# Reading a nanobody interface, mutation by mutation

A glutamate projects from a helix of our target, a bacterial putative Se/S carrier protein-like domain-containing protein, and a nanobody loop gathers around it. We will mutate that nanobody and follow the consequences. Every structure and binding effect here is inferred by computation, not observed.

The target is: MPEIIMPEDIKIDPQALELYLIFHSIHNVMLAEELLLDADIQVDMIPVPRELSSDCGMSLACRLSDLDKIRVNLGKVTFTSEVMIYRCKKGDAKCAGDFQLLLTV

The starting nanobody is: QVQLVESGGGLVQAGGTLKLSCAASGSDSEIYNPAWYRQAPGKQRELVASITYTGRINYADSVKGRFTISKDNAENTLYLRMNSLKPEDTAVYYCKALIRDGGRFGFYWGQGTQVTVSS

Predicted starting complex, target first:
């Protein structure tokens, strides 16, 4: 199906870091970061947002537009625990704390 | 209190060699994902060299073949050996690493060490 024009309510800012990848081991965070960087996916390692929790305190932030590439690349390895991918739509300046779980890897 | 402290900077003539050190204190954990950055006056801070989780080493194109990053796990110390220095290498050099503090991990930056290369 051609994606000629996206409806305005699903417009994607390709530079927005609206995905949050939540891990339960710092080693999984570091492994995932390396996998994504090797695939030329923009990723920032940041503290876990306070609305979410993890055992290690760090998370990865990524672009929503990269979701399919992220899923494919994270699937190349088996992590020691589930990896949860949330979206938090960033309006004017920051996420308003509305995290939506999109998928688990 | 967890800290990173750089040392080994100074004034050197073009073509010279320096070895920078960055030591972690206040934590008994290894440093992870270590990197050297530099910032010249009026410029943005730029990555110089890094070591990835699996141990792969990355260098900025401007320093490849001249600089060597290494880490001594027994001393928990990051190094940058800089050979064939050029005036363009003049900058404040910063180390950065992922370190455990109080059971949680975070990124820490050193306060920087000045490297000045005279022609």
């Amino acid at each position: 199906m051609p994606e000629i024009i996206m409806p305005e309510d699903i417009k994607i800012d390709p530079q927005a870091l609206e995905l949050y990848l939540i891990f339960h081991s710092i080693h999984n965070v570091m492994l995932a970061e390396e996998l994504l960087l090797d695939a030329d996916i923009q990723v920032d390692m940041i503290p876990v947002p306070r609305e979410l929790s993890s055992d290690c305190g760090m998370s990865l932030a990524c672009r929503l537009s990269d979701l399919d590439k992220i899923r494919v690349n994270l699937g190349k390895v088996t992590f020691t625990s589930e990896v949860m991918i949330y979206r938090c739509k960033k309006g004017d300046a920051k996420c308003a704390g509305d995290f939506q779980l999109l998928l688990t890897v | 209190q967890v800290q990173l402290v750089e040392s080994g900077g100074g004034l050197v003539q073009a073509g010279g060699t320096l070895k920078l050190s960055c030591a972690a204190s206040g934590s008994d954990s290894e440093i992870y994902n270590p990197a050297w950055y530099r910032q010249a006056p009026g410029k943005q801070r730029e990555l110089v060299a890094s070591i990835t989780y699996t141990g792969r080493i990355n260098y900025a194109d401007s320093v490849k073949g001249r600089f060597t990053i290494s880490k001594d796990n027994a001393e928990n110390t990051l190094y940058l050996r800089m050979n064939s220095l050029k005036p363009e290498d003049t900058a404040v050099y910063y180390c950065k690493a992922l370190i455990r503090d109080g059971g949680r991990f975070g990124f820490y930056w050193g306060q920087g060490t000045q490297v000045t290369v005279s022609s």

Numbering runs sequentially along each chain, with no antibody scheme. Our glutamate is the target's Glu34, hydrogen-bonded by Thr52, Tyr53 and Thr54 of the binder's CDR2, while Arg56 in that loop forms salt bridges to it and to target Asp38. In CDR1, Tyr32 and Asn33 rest against target Met30. In CDR3, Leu98, Phe105 and Phe107 cover a hydrophobic patch that includes target Ile26, Met45 and Met58.

Each step mutates the best design so far, which we call the reference, and is compared with it.

## Tyr53→Lys/Arg56→His

We change the binder by Tyr53→Lys/Arg56→His, and what follows is a large predicted impairment of binding. In the reference, Tyr53 lies across target His27, Met30 and Leu31, and Arg56 pairs with the two acids. The variant cannot be placed reliably. Lysine may suit that largely nonpolar surface poorly, but this step cannot separate the mutations. We keep neither.

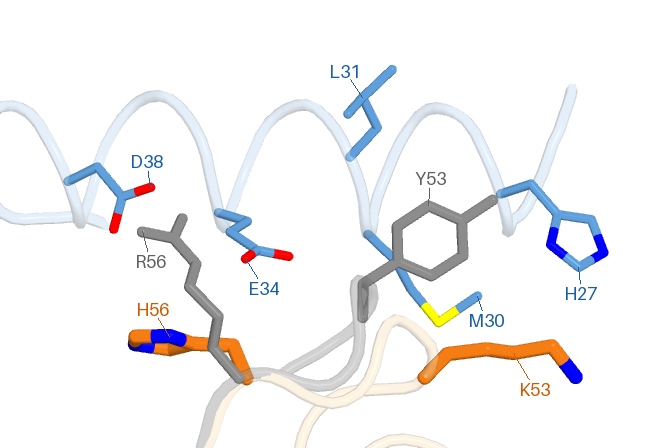
Tyr53→Lys/Arg56→His is laid onto the earlier pose, with old side chains gray, new ones orange, and target His27, Met30, Leu31, Glu34 and Asp38 blue. Dashes in these pictures mark polar contacts in a single prediction; a bond that most other predictions lack is treated as absent in the text.

## Arg56→Asn/Arg100→Tyr

Under Arg56→Asn/Arg100→Tyr, interaction with the target is expected to be essentially unaffected. Asn56 replaces the salt bridges with a hydrogen bond to target Glu34, and position 100 makes no lasting contact before or after. A positive charge at 56 therefore seems dispensable. The reference stays.

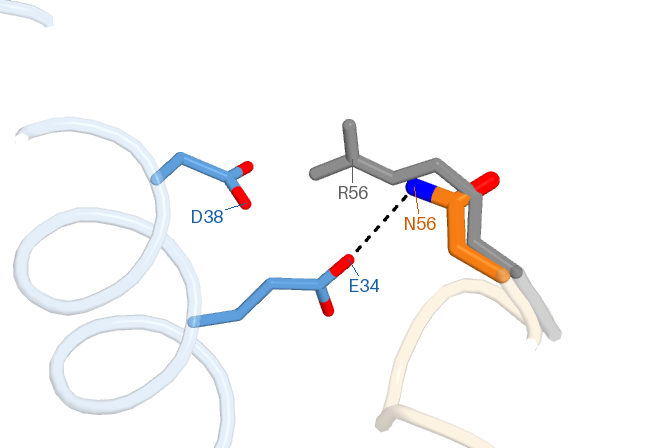
Arg56→Asn appears beside target Glu34 and Asp38.

## Thr52→Val

Thr52→Val is a large loss for predicted binding. Thr52 both touches and hydrogen-bonds to target Glu34, whereas the variant finds no dependable position. Valine has nearly the same shape, with a methyl in place of the hydroxyl, so the likely cost is a carboxylate left without its polar partner. We keep threonine.

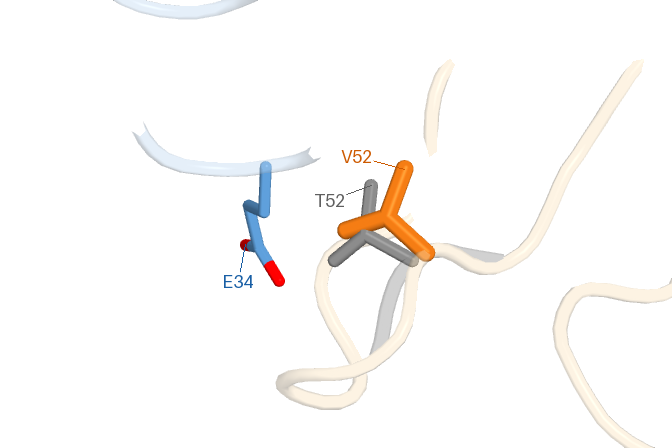
Thr52→Val is overlaid on the earlier pose at target Glu34.

## Tyr53→Leu

The binder takes Tyr53→Leu, and modelled binding is severely impaired. Tyrosine spans target His27, Met30 and Leu31, but with leucine the complex is too uncertain to read. Hydrophobicity alone seems insufficient, perhaps because a branched chain cannot cover what a flat ring does. Tyrosine stays.

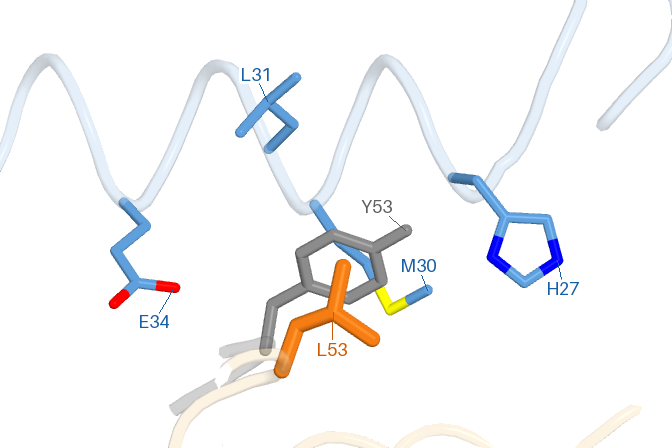
Tyr53→Leu is laid onto the earlier pose near target His27, Met30, Leu31 and Glu34.

## Arg56→Asn/Phe105→Ala

With Arg56→Asn/Phe105→Ala, the interaction is predicted to be disfavoured. Asn56 again trades salt bridges for a hydrogen bond to target Glu34. Ala105 retains phenylalanine's contact with target Ile26 and its backbone hydrogen bond to target Cys56, and Tyr53 gains a hydrogen bond to target His27. Since Asn56 was tolerated earlier, we might suspect the smaller surface of alanine, though that is not isolated. We drop both.

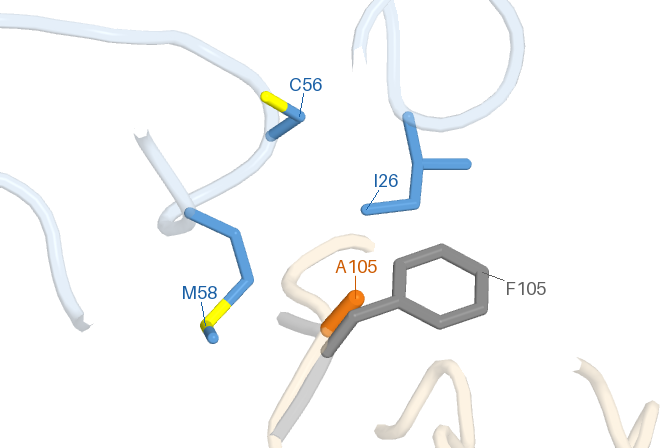
Phe105→Ala is shown with target Ile26, Cys56 and Met58.

## Tyr53→Phe

Tyr53→Phe is a loss for computed binding. The ring that meets target His27, Met30 and Leu31 survives, yet the variant's placement is uncertain. The penalty is milder than with leucine, which suggests that both the ring and its hydroxyl contribute. The reference is unchanged.

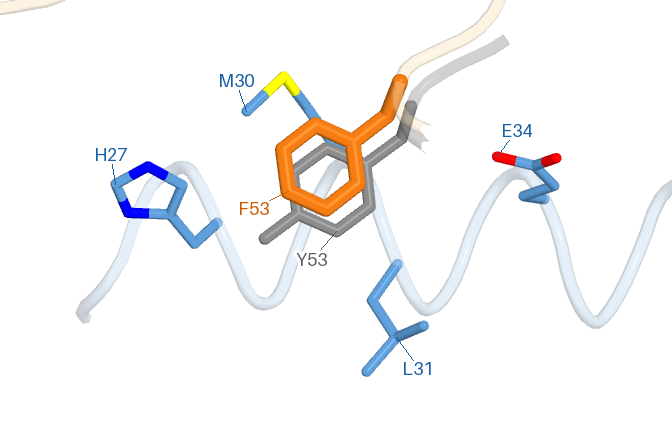
Tyr53→Phe appears with target His27, Met30, Leu31 and Glu34.

## Arg56→His

We introduce Arg56→His alone, and the prediction is no net effect on binding. The salt bridges to target Glu34 and Asp38 give way to a hydrogen bond with Glu34. As with asparagine, a polar partner apparently serves about as well as arginine's charge. Without an improvement, we keep Arg56.

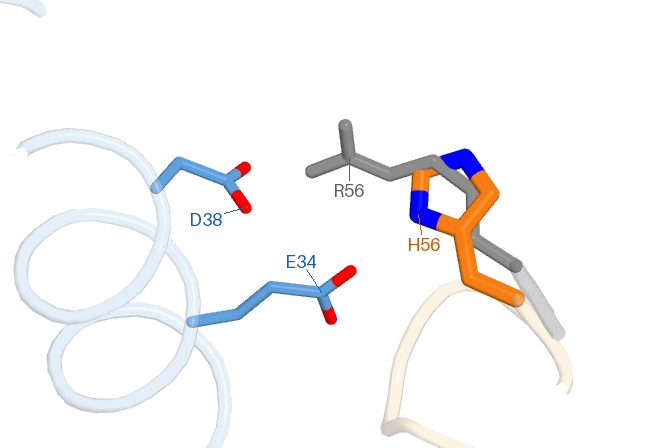
Arg56→His is drawn next to target Glu34 and Asp38.

## Thr54→Asp

Under Thr54→Asp, the interaction is expected to be strongly disfavoured. Thr54 sits against target Glu34 and hydrogen-bonds to it through both backbone and side chain. The variant yields no trustworthy arrangement, plausibly because aspartate replaces a hydroxyl donor with a negative charge facing another. We discard it.

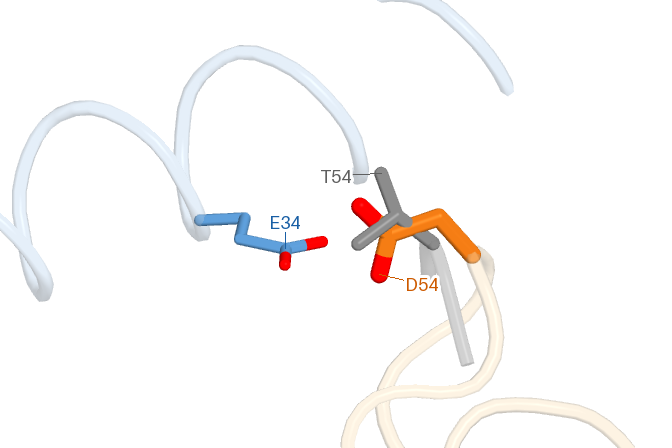
Thr54→Asp is superimposed on the earlier pose beside target Glu34.

## Phe105→Ile

Phe105→Ile is a predicted loss for binding. Phenylalanine leans on target Ile26 while its backbone bonds to that of target Cys56. We cannot say where the isoleucine variant sits. Branching close to the backbone may disturb the loop, or the ring may be missed. Phe105 remains.

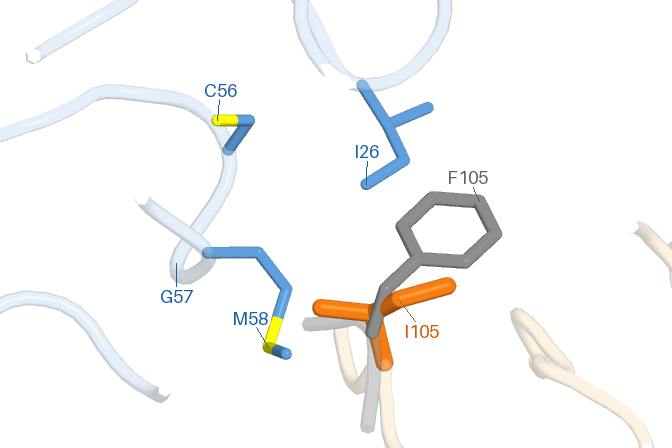
Phe105→Ile is shown near target Ile26, Cys56, Gly57 and Met58.

## Tyr32→Phe/Phe105→Ala

The binder is changed by Tyr32→Phe/Phe105→Ala, with no net effect on modelled binding. Phe32 keeps tyrosine's contacts with target His27 and Met30 and also reaches Ile26. Ala105 preserves the contacts with target Ile26 and Cys56, while binder Glu30 and Tyr53 gain hydrogen bonds to His27. These additions may offset a smaller side chain at 105. Neither mutation is carried forward.

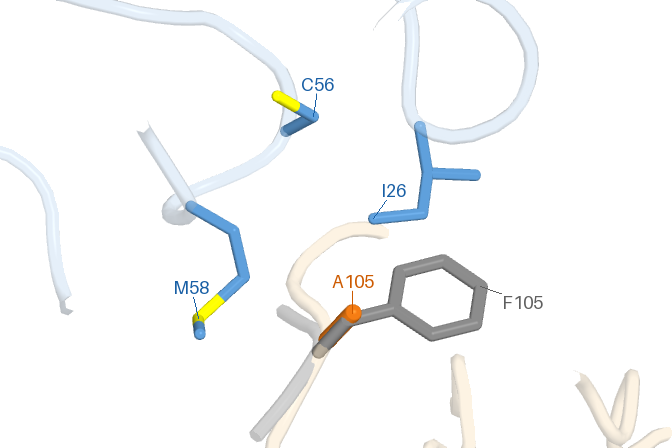
Phe105→Ala appears alongside target Ile26, Cys56 and Met58.

## Tyr32→Asn

With Tyr32→Asn, the computed interaction is disfavoured. Tyrosine rests on target His27 and Met30, and the variant has no well-defined fit. Given that phenylalanine kept those contacts, a short polar side chain probably offers too little surface here. We retain tyrosine.

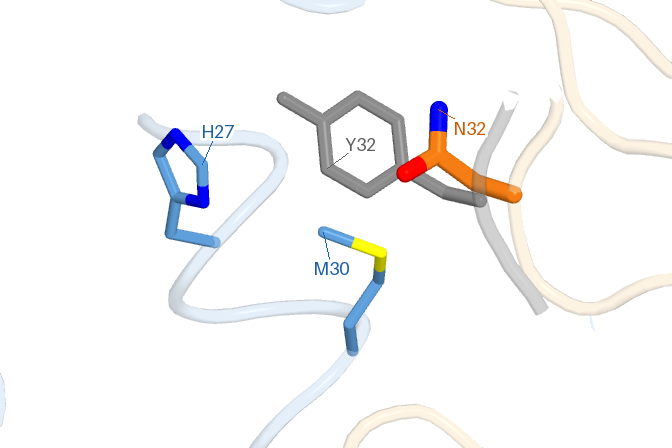
Tyr32→Asn is drawn with target His27 and Met30.

## Tyr53→Met/Phe107→Val

Tyr53→Met/Phe107→Val is a large loss for predicted binding. It removes the ring lying on target His27, Met30 and Leu31 and the ring on target Met45 and Met58, leaving no credible model of the complex. The result fits the other replacements of Tyr53, but tells us little about valine at 107. Both are set aside.

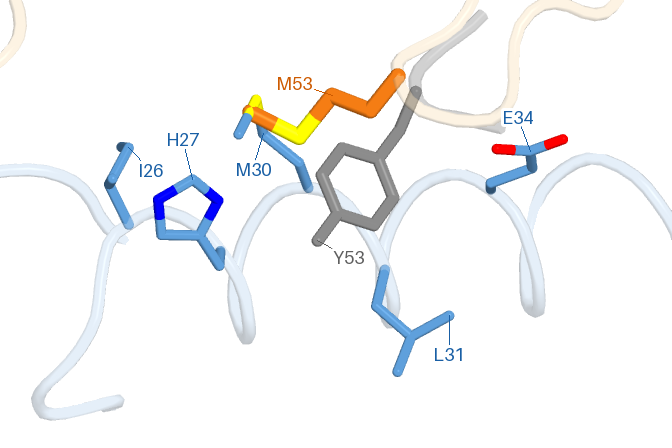
Tyr53→Met is laid onto the earlier pose near target Ile26, His27, Met30, Leu31 and Glu34.

## Gly106→Leu/Phe107→Trp

We make Gly106→Leu/Phe107→Trp, and what follows is a severe impairment of expected binding. Gly106 only grazes target Met58, while Phe107 lies against target Met45 and Met58. The new contacts cannot be assigned. Added bulk may crowd the methionines, or the loop may need glycine's flexibility. The reference stands.

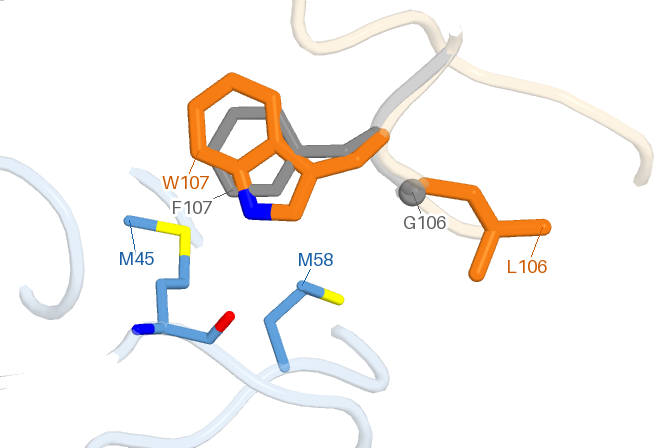
Gly106→Leu/Phe107→Trp is overlaid on the earlier pose at target Met45 and Met58.

## Arg56→His/Phe107→Val

Under Arg56→His/Phe107→Val, interaction with the target is predicted to be favoured, and this becomes our reference. The binder shifts. In place of arginine's salt bridges, His56 nestles against target Glu34 and Asp38 and hydrogen-bonds to Asp38. Val107 touches target Met45, where phenylalanine also reached Met58.

Elsewhere, binder Asn58 now meets target Leu37 and hydrogen-bonds to Asp38, and Tyr53 bonds to target His27. Tyr32 leaves His27, and Phe105 loses its backbone bond to target Cys56. Because His56 alone was neutral, we can infer that Val107 matters, alone or in partnership, perhaps by giving the binder room to settle differently.

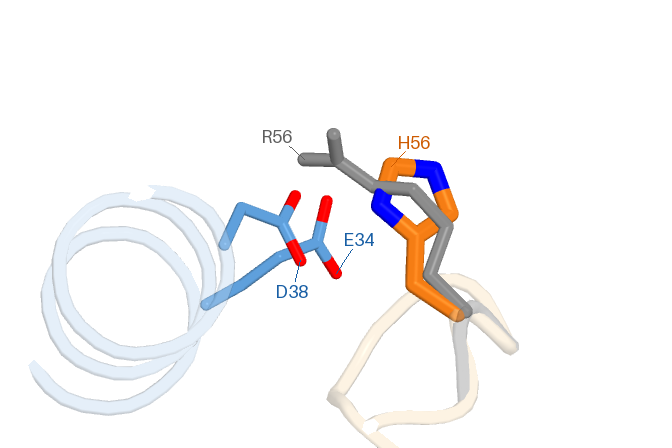
Arg56→His is shown at target Glu34 and Asp38, with the old binder laid onto the new pose.

## Arg100→Tyr

Arg100→Tyr is binding-neutral in the prediction. Neither side chain engages the target consistently, which probably explains why so large a chemical change matters so little. Arg100 stays.

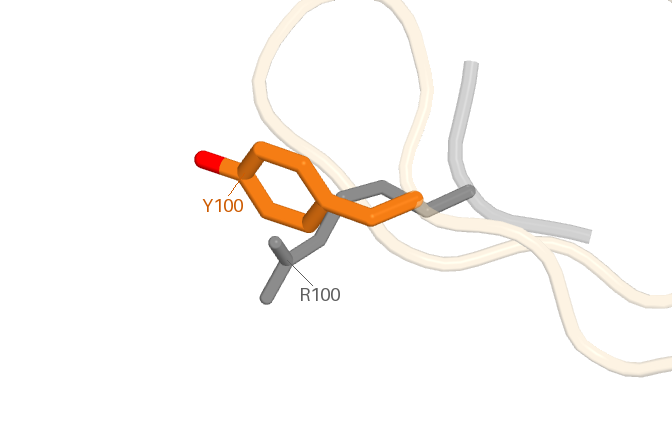
Arg100→Tyr is shown with no target residue close enough to draw.

## Phe105→Trp

The binder is changed by Phe105→Trp, and what follows is enhanced predicted binding. Tryptophan meets target Ile26, as phenylalanine did. Meanwhile, binder Lys96 loses a hydrogen bond to the backbone of target Met45, and Leu98 loses touch with target Met58. The broader ring may cover Ile26 better, but the contacts alone do not explain the gain. Trp105 joins His56 and Val107 in the reference.

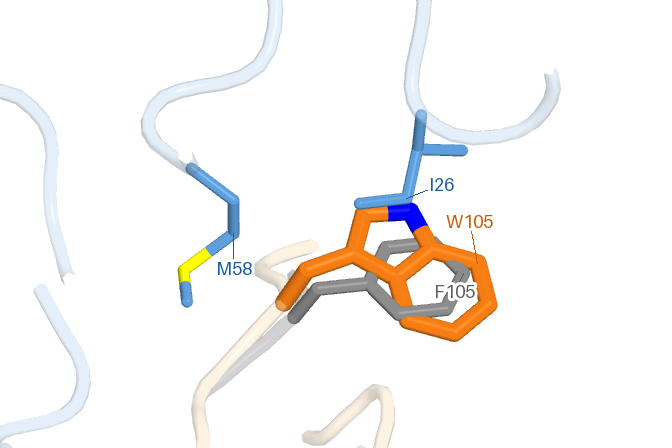
Phe105→Trp appears beside target Ile26 and Met58.

## Arg104→Leu

With Arg104→Leu, the interaction is expected to be about the same. Although it neighbours Trp105, position 104 holds no persistent contact with either side chain, so the added hydrophobic surface apparently finds no partner. We keep arginine.

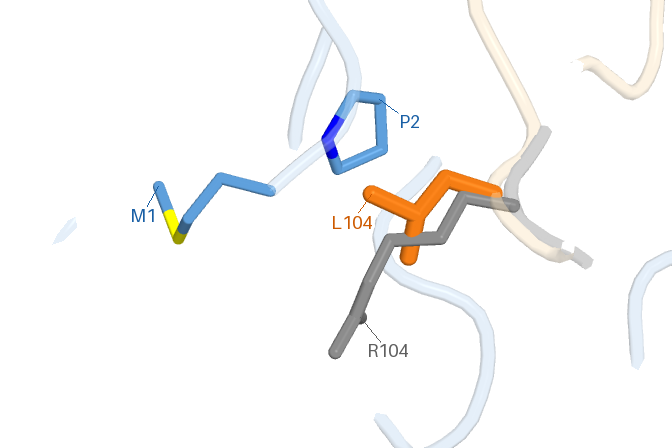
Arg104→Leu is drawn with target Met1 and Pro2.

## Val107→Phe

Val107→Phe is a large loss for modelled binding. Valine in the current reference touches target Met45 and Met58, and so does phenylalanine, but the binder moves. Leu98 regains target Met58, while His56 gives up its close fit against target Glu34 and Asp38 and switches its hydrogen bond from Asp38 to Glu34. Bulk in CDR3 thus seems to compromise the fit of CDR2. Valine stays.

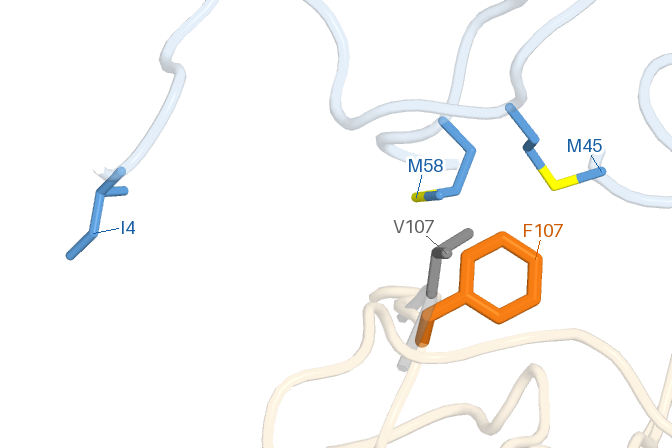
Val107→Phe is shown among target Ile4, Met45 and Met58.

## His56→Arg/Val107→Phe

We apply His56→Arg/Val107→Phe, and predicted binding is greatly impaired. Arg56 replaces histidine's contacts with a salt bridge to target Asp38, and Phe107 meets the same methionines as valine. The binder shifts, restoring the contacts of Tyr32, Leu98 and the Trp105 backbone with target His27, Met58 and Cys56, respectively. However, Asn58 loses target Leu37 and Asp38. Arginine evidently does not rescue Phe107 in this setting, and we keep neither.

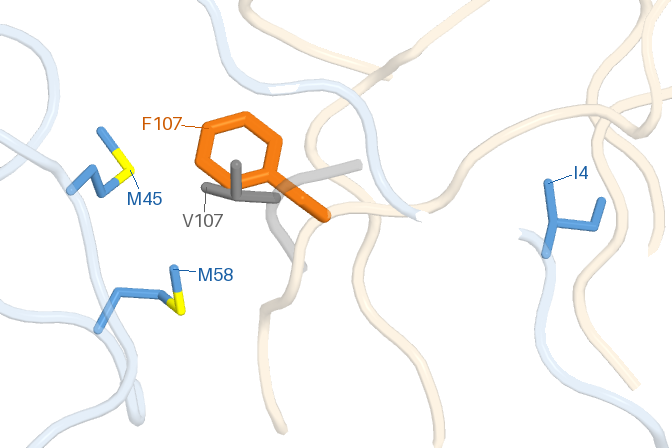
Val107→Phe appears with target Ile4, Met45 and Met58.

## What this target wants from a binder

The best design carries Arg56→His/Phe105→Trp/Phe107→Val. Its predicted binding is far better than that of the start, although confidence in the modelled interface is only moderate.

Its sequence is: QVQLVESGGGLVQAGGTLKLSCAASGSDSEIYNPAWYRQAPGKQRELVASITYTGHINYADSVKGRFTISKDNAENTLYLRMNSLKPEDTAVYYCKALIRDGGRWGVYWGQGTQVTVSS

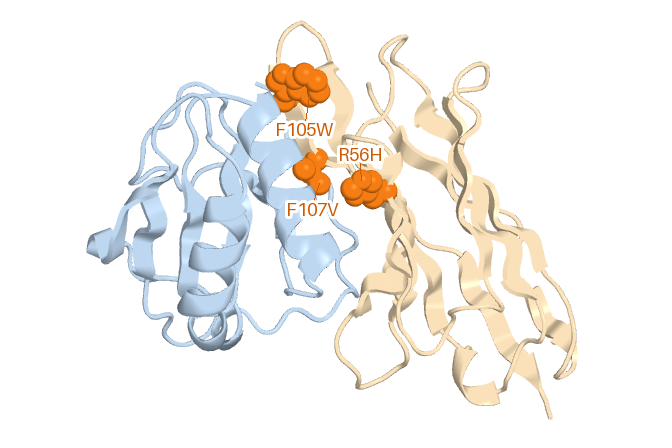
The whole final complex shows the target in pale blue and the binder in pale orange, with side chains that differ from the start as orange spheres.

The predictions favour a polar cradle for target Glu34, built from binder Thr52, Thr54 and the backbone of Tyr53. Avoid removing the hydroxyl at 52 or placing an acid at 54. At 53, tyrosine is preferred over every replacement tried, even phenylalanine, for covering target His27, Met30 and Leu31. An aromatic residue also seems to suit position 32, against Met30. Binder Asn33, bonded to target Glu33, and Leu98, on the hydrophobic patch, belong to the interface but were never varied.

Position 56 appears to need no positive charge, and in the best design His56 joins Asn58 in hydrogen-bonding to target Asp38. In that setting, the predictions favour a broad tryptophan at 105 against target Ile26 and a compact valine at 107 against target Met45 and Met58, where an aromatic ring is best avoided. The mutations at 100 and 104, which lack stable contacts, offer nothing. Overall, the predictions favour hydrophobic side chains in CDR3 sized so that CDR2 can sit closely on the acidic face of the target's helix.